# Side-chain preferences of a minibinder against an ArsR family regulator

A binder at this site has to cover exposed aromatic and aliphatic side chains while accommodating the charges and backbone groups that lie among them. Burying nonpolar surface is generally favorable, but taking water from a polar group is costly unless a new partner replaces it. The target was an ArsR family transcriptional regulator from Nitrososphaerota, and the binder was a helical protein of 76 residues.

Target sequence: MIISSHKLKQAILSALADEEIVKILNCSMYRAIPVNNIIKECNIPHTTAYRKINWLLDKGLLLIDKIQITSDGKKYSLVRSVLKSLHVRYEYNNLIVEAEYNLDAAEKLTERFLSLK

Starting binder sequence: NDLNKPYPQEIIDAMTSTMRPLVVPIAEFARANGIGATEGARMAQEWLRELDRELEAFRREMRDHLENGDDDAAQQ

Here is the predicted structure of the unmutated complex.
């Protein structure tokens, strides 16, 4: 799917330019994963990981798939990448961003939207 | 009621400006399920409000974990 939003294209380029964000997206591409597991698997400092995950959620490049609440009341978010793949072409003055959606993420968002009926 | 009418432009703009890449497919899917533009706009507004609440809750979770030094995935 070709991305037409200039703001979304800018967010995608900013994300791809950041090695730690790319690691976060890769860790969350194939499964919903707790944020603490991303930190451990991607070897990213806690403060940096939380800031970048918050940015990705704000830009809609991640979603919160579910929230786990432990018996002591602590909340742990599980996140999932919205996009499966990206293709970027730059041709003269034309920036083309083509994305493939993660089907599990798309289905989850569709179900959440229809539940508001 | 409004199956043949387009969604209000301000709703489309709001969802696009929040960088929700699934907006267009979801609106097409809603129409295929018999949801007209008036009800679809209401649903889209509530969905955006739920996403904002979800992000705010995540920011509080993040702050709590950083302030309390909790880096343990003990919920497994």
């Amino acid at each position: 799917m070709i991305i037409s939003s200039h703001k979304l294209k800018q967010a995608i380029l900013s994300a791809l330019a950041d090695e730690e964000i790319v690691k976060i997206l890769n860790c969350s591409m194939y499964r919903a994963i707790p944020v603490n597991n991303i930190i451990k698997e991607c070897n990213i400092p806690h403060t940096t990981a939380y800031r970048k995950i918050n940015w990705l959620l704000d830009k809609g490049l991640l979603l919160i798939d579910k929230i786990q609440i432990t018996s002591d009341g602590k909340k742990y978010s599980l996140v999932r990448s919205v996009l499966k793949s990206l293709h970027v072409r730059y041709e003269y003055n034309n920036l083309i961003v083509e994305a493939e959606y993660n089907l599990d993420a798309a289905e989850k968002l569709t179900e959440r939207f229809l539940s508001l009926k | 009621n409004d199956l043949n009418k387009p969604y209000p432009q301000e709703i489309i703009d709001a969802m696009t400006s929040t960088m929700r890449p699934l907006v267009v497919p979801i609106a097409e899917f809603a129409r295929a399920n018999g949801i007209g533009a008036t009800e679809g706009a209401r649903m889209a507004q509530e969905w955006l409000r739920e996403l904002d609440r979800e992000l705010e809750a995540f920011r509080r979770e993040m702050r709590d974990h950083l302030e309390n030094g909790d880096d343990d995935a003990a919920q497994q």

All structures and outcomes here are computational predictions, and none was measured in a laboratory. Each design was made from, and compared with, the template, meaning the best design up to that point. Mutations always refer to the binder.

## W47→L

Binder W47, in helix 3, lay against target L109, F113 and L116. With leucine in its place the modelled interface improved, and this design became the template. The leucine touched target L109, R112 and F113, while binder L22 gained target A105 and binder M19 formed a backbone hydrogen bond with target G60. A smaller hydrophobic group may have let the helices settle differently, although contacts with target L114 and K117 were lost elsewhere.

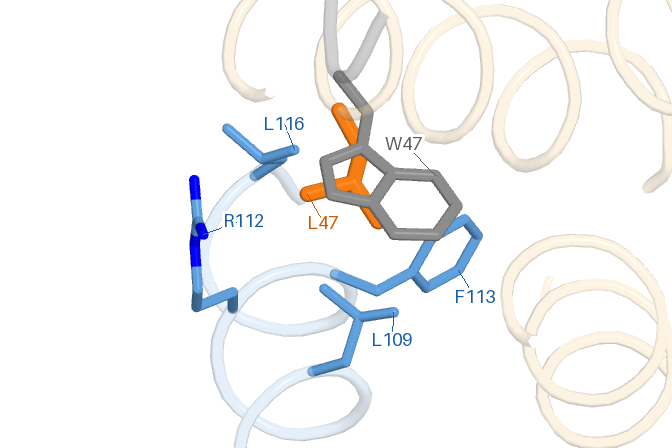
W47→L beside target L109, R112, F113 and L116, with the old side chain in gray, the new one in orange and target residues in blue. Only one of the repeated predictions is pictured each time, with dashes for its possible hydrogen bonds; the discussion ignores those that don't recur across predictions.

## E39→Q

Glutamine replaced binder E39, a helix 3 residue that only grazed target K117. Computed binding was essentially unchanged, and the template was kept. The amide made the same marginal contact, suggesting that the charge had contributed little.

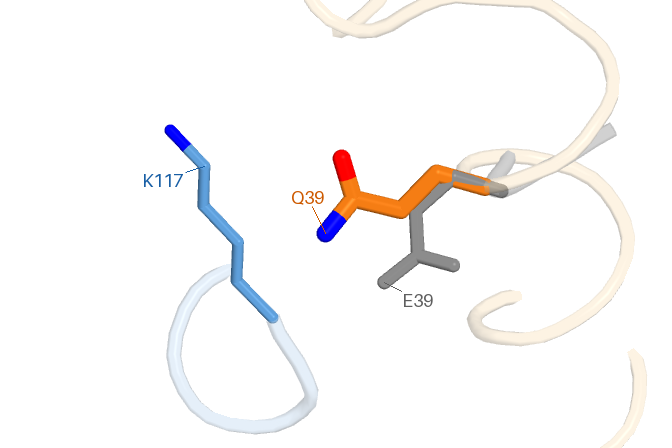
E39→Q near target K117.

## H65→R

Late in helix 3, binder H65 rested on target Y50 and Y76. The arginine design was about as likely to bind, by the model, and was not adopted. Arginine kept target Y50 but exchanged Y76 for a hydrogen bond to the backbone of target K75, plausibly an even trade.

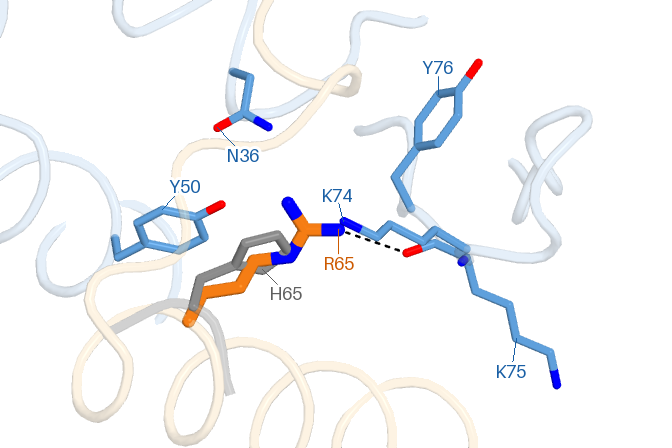
H65→R with target N36, Y50, K74, K75 and Y76.

## R20→G

Binder R20, in the loop between helices 1 and 2, hydrogen-bonded to the backbone of target L57. On mutation to glycine, computed binding went up sharply, giving a new template. The glycine made a backbone-to-backbone hydrogen bond with target G60. Binder M19 moved from target K7, L8 and K59 to L109, and binder T16 and P21 reached target L8 and M1, respectively. Glycine's small size and conformational freedom probably let the loop fit more closely.

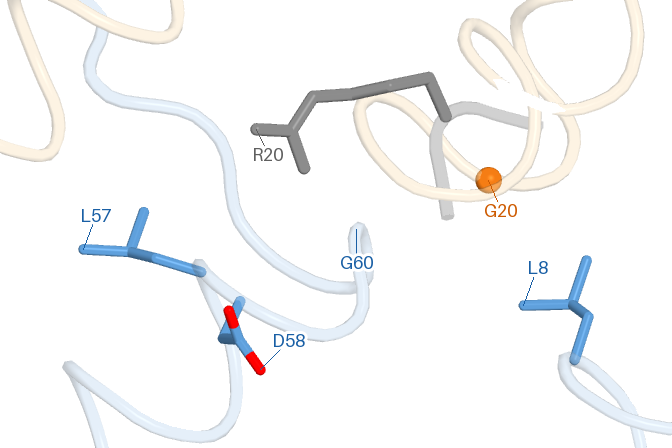
R20→G with target L8, L57, D58 and G60.

## M43→D

Aspartate was substituted for binder M43, which extended from helix 3 to target F113, L114, L116 and K117. The modelled interaction became much weaker, so methionine stayed. Aspartate scarcely reached target L116, and the binder shifted, losing the hydrogen bond from its G20 to target G60. A short, charged side chain was presumably a poor cover for this largely nonpolar patch.

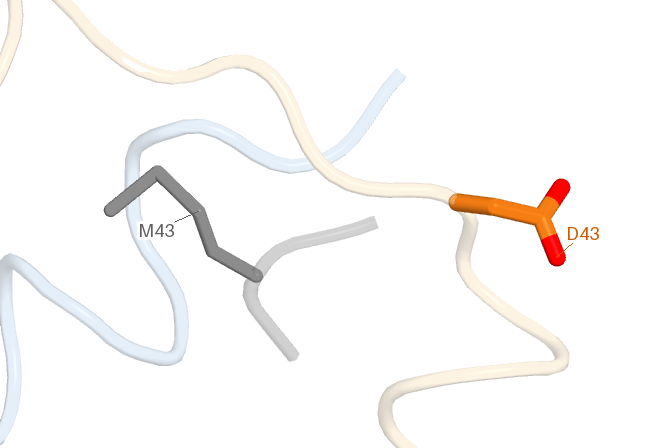
M43→D, with the old binder overlaid on the new pose and no target residue near enough to be drawn.

## M19→I

In helix 1, binder M19 contacted target L109. Isoleucine made no appreciable difference to the modelled interface and was not carried forward. It met the same leucine, so either hydrophobic shape appeared adequate.

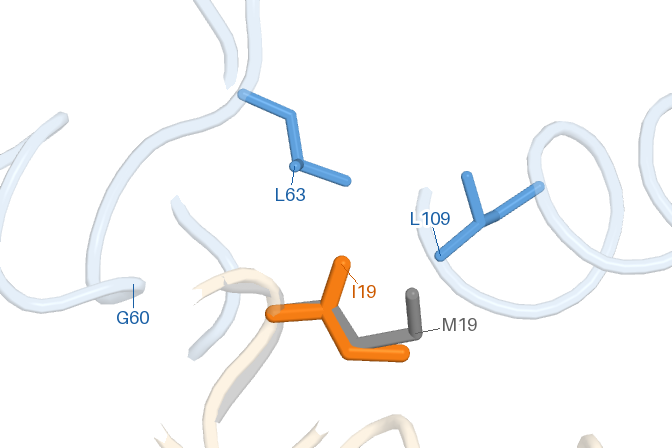
M19→I with target G60, L63 and L109.

## E61→Q

Binder E61, in helix 3, lay against target Y50, K75, Y76 and S77, hydrogen-bonding to both the side chain and backbone of that serine. With glutamine, computed binding held steady and the template remained. These contacts gave way to a hydrogen bond with the backbone of target K75, and binder H65 lost target Y76. The contacts did not explain why the losses cost so little.

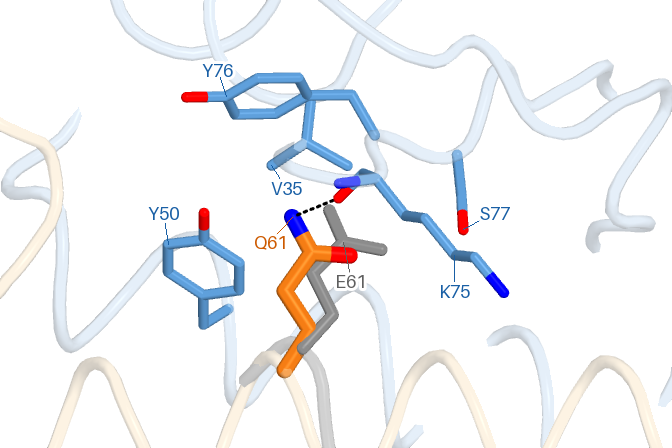
E61→Q among target V35, Y50, K75, Y76 and S77.

## L55→R

Arginine replaced binder L55, a helix 3 residue touching target L57. The mutation was expected to leave affinity about the same, and the template kept leucine. Arginine still lay on target L57 and added a hydrogen bond to its backbone, while binder F58 gained target V35. The nonpolar stem of arginine may have stood in for leucine.

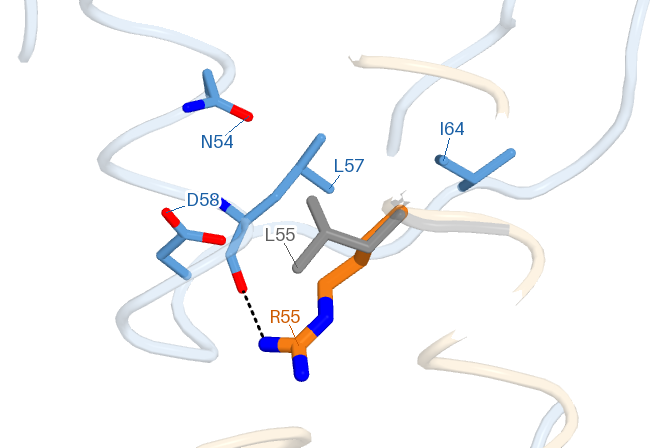
L55→R with target N54, L57, D58 and I64.

## I26→T

From helix 2, binder I26 contacted target L109, T110 and F113. The modelled interaction was about as strong with threonine, which was not retained. Of those partners threonine kept only F113, but binder F29 and A44 gained target L114 and F113, respectively, perhaps making up the difference.

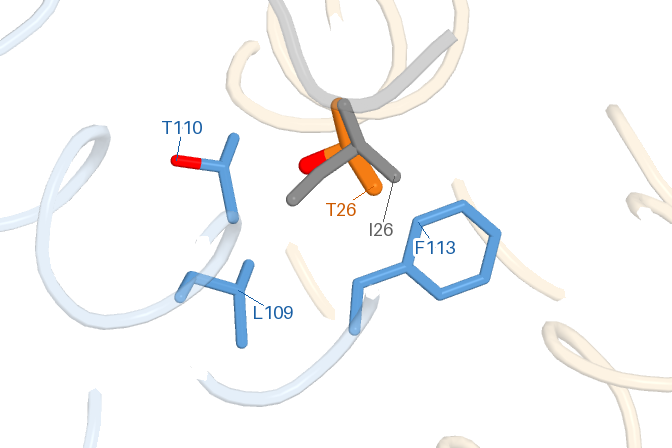
I26→T facing target L109, T110 and F113.

## F29→A/L55→R

This design combined alanine at binder F29, which touched target T110 from helix 2, with arginine at binder L55, which touched target L57. It was more likely to bind, by the model, and both mutations entered the template. Alanine contacted target L114, arginine stayed on target L57, and binder L51 and F58 gained target L63 and V35, respectively. Because L55→R alone had been neutral, removing the bulky ring probably helped, either by itself or together with the arginine.

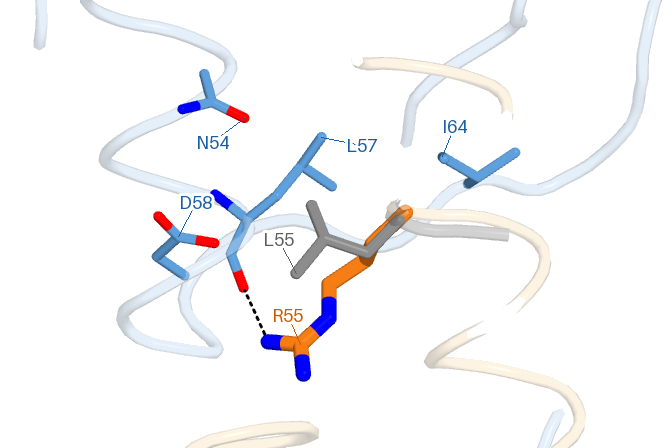
The L55→R mutation of this pair, with target N54, L57, D58 and I64.

## M43→E

Binder M43, now against target F113, L116 and K117, was changed to glutamate. The modelled interface deteriorated, and the mutation was dropped. Glutamate held target F113 and K117 but not L116, whose backbone also lost its hydrogen bond from binder R42. Its extra length may have preserved more packing than aspartate allowed, while the negative charge remained unfavorable.

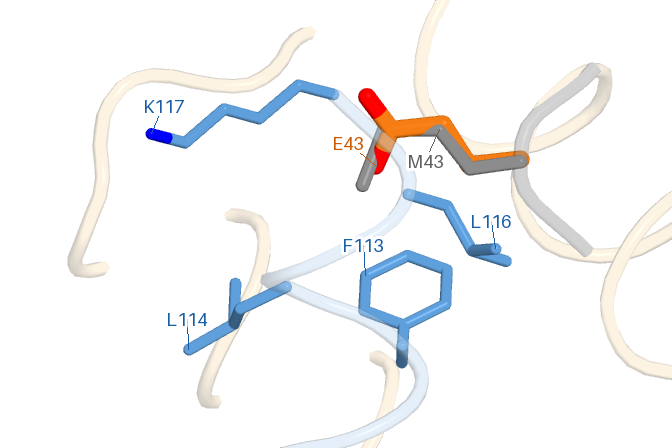
M43→E beside target F113, L114, L116 and K117.

## L22→V

Binder L22, in helix 2, nestled among target V82, Y101, A105, A106 and L109. Shortening it to valine was expected to reduce affinity, so leucine was kept. Valine reached only target A106 and L109, and binder L51 lost target L63. The shorter side chain probably left this hydrophobic pocket underfilled.

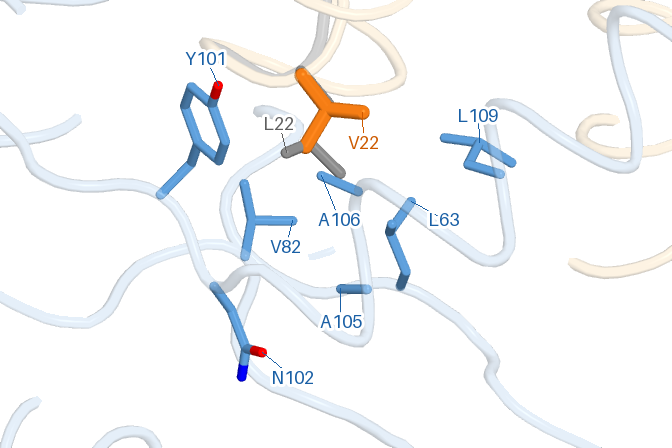
L22→V among target residues including V82, Y101, A105, A106 and L109.

## P25→Y/E54→D

Binder P25, in helix 2, sat on target Y101 and A106, while binder E54, in helix 3, touched target I64 and formed a salt bridge with target R112. When they became tyrosine and aspartate, computed binding went down, and neither was adopted. Both kept their partners, and tyrosine added target L103. However, binder T16, S17 and P21 lost their respective contacts with target L8, G60 and M1. That disturbance may explain the decline, but this design alone could not assign it to either mutation.

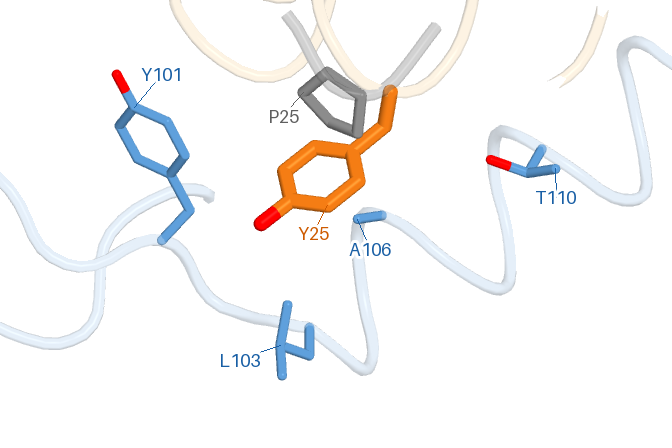
The P25→Y mutation of this pair, with target Y101, L103, A106 and T110.

## P25→I

Isoleucine replaced binder P25 at its contact with target Y101 and A106. The modelled interaction weakened, leaving the template as it was. Isoleucine added target L109, but binder M19 lost that residue, and binder S17 and G20 lost their backbone hydrogen bonds to target G60. The compact proline ring may have helped to position the preceding loop.

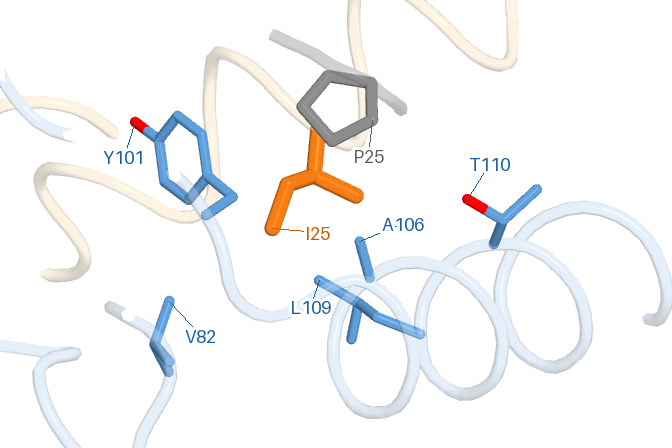
P25→I with target V82, Y101, A106, L109 and T110.

## N33→H

Binder N33, in helix 2, leaned on target L114. Histidine left computed binding about level and was not taken forward. It touched the same leucine, a contact that seemed to demand no particular shape.

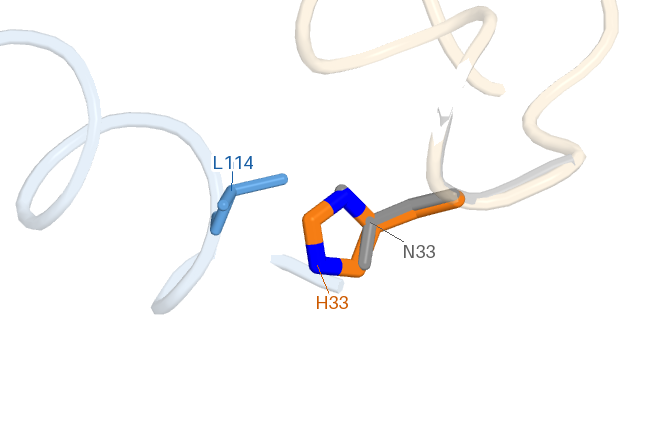
N33→H next to target L114.

## E54→D

Binder E54, the partner of target I64 and R112, was shortened to aspartate on its own. No real change in affinity was expected, and glutamate stayed. Aspartate preserved both the packing and the salt bridge, which pointed to tyrosine as the likely liability in P25→Y/E54→D.

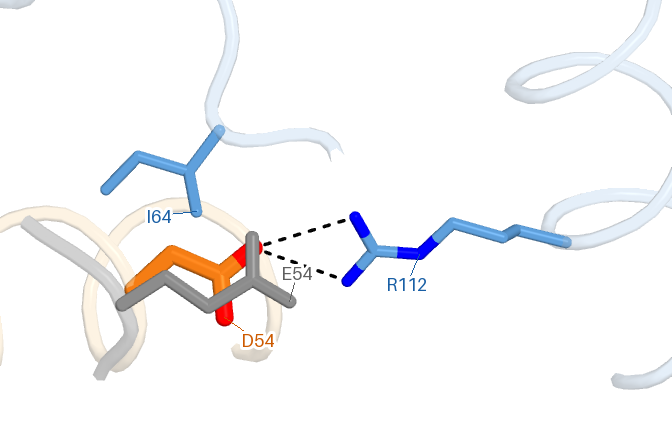
E54→D with target I64 and R112.

## R42→K/M43→R

In helix 3, binder R42 hydrogen-bonded to the backbone of target L116, and binder M43 covered target F113, L116 and K117. With lysine and arginine in their places, the modelled interface was comparable and the template stood. Lysine made no lasting contact, but the new arginine lay on target F113 and L116 and hydrogen-bonded to the backbone of target L114 and L116. It may have supplied both methionine-like packing and the lost hydrogen bond, although neither mutation was examined alone.

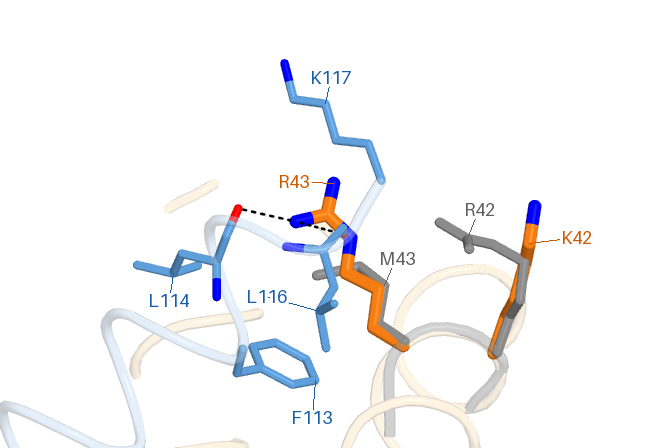
R42→K/M43→R beside target F113, L114, L116 and K117.

## P25→Y

Tyrosine alone was introduced at binder P25, the neighbor of target Y101 and A106. This design was less likely to bind, by the model, and proline was retained. The ring again added target L103, while binder T16, P21 and I26 lost target L8, M1 and T110, respectively. As with isoleucine, extra local contact apparently came at the expense of the surrounding fit.

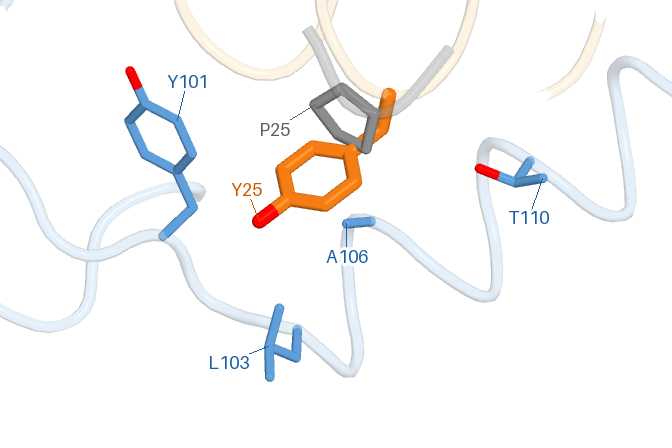
P25→Y with target Y101, L103, A106 and T110.

## R20→G/F29→A/W47→L/L55→R

The best design overall carried these four mutations and was far more likely to bind than the starting binder, by the model. Its interface was predicted with confidence.

Final binder sequence: NDLNKPYPQEIIDAMTSTMGPLVVPIAEAARANGIGATEGARMAQELLRELDREREAFRREMRDHLENGDDDAAQQ

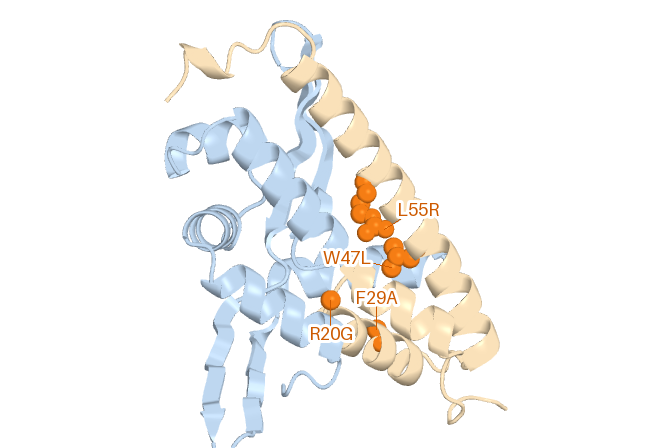
The whole final complex, with the target in pale blue, the binder in pale orange and side chains that differ from the start as orange spheres.

The predictions favored hydrophobic side chains of suitable size along the target surface from Y101 to L116. Leucine was preferred to valine at binder position 22 and to tryptophan at 47, and alanine suited position 29, at least alongside R55. Binder position 43 called for a long side chain without negative charge, either methionine or, with lysine at 42, arginine. Glycine at binder position 20 and proline at 25 appeared to support backbone hydrogen bonding to target G60.

Along helix 3, either acidic residue at binder position 54 paired with target R112. Binder F58 filled a broad patch including target V35, Y50, I53, L57 and I64, although it was never varied. The single mutations at binder positions 19, 26, 33, 39, 55, 61 and 65 made little difference. The predictions argued against an acid at binder position 43, a shorter side chain at 22, bulky replacements for P25 and a return to arginine at 20.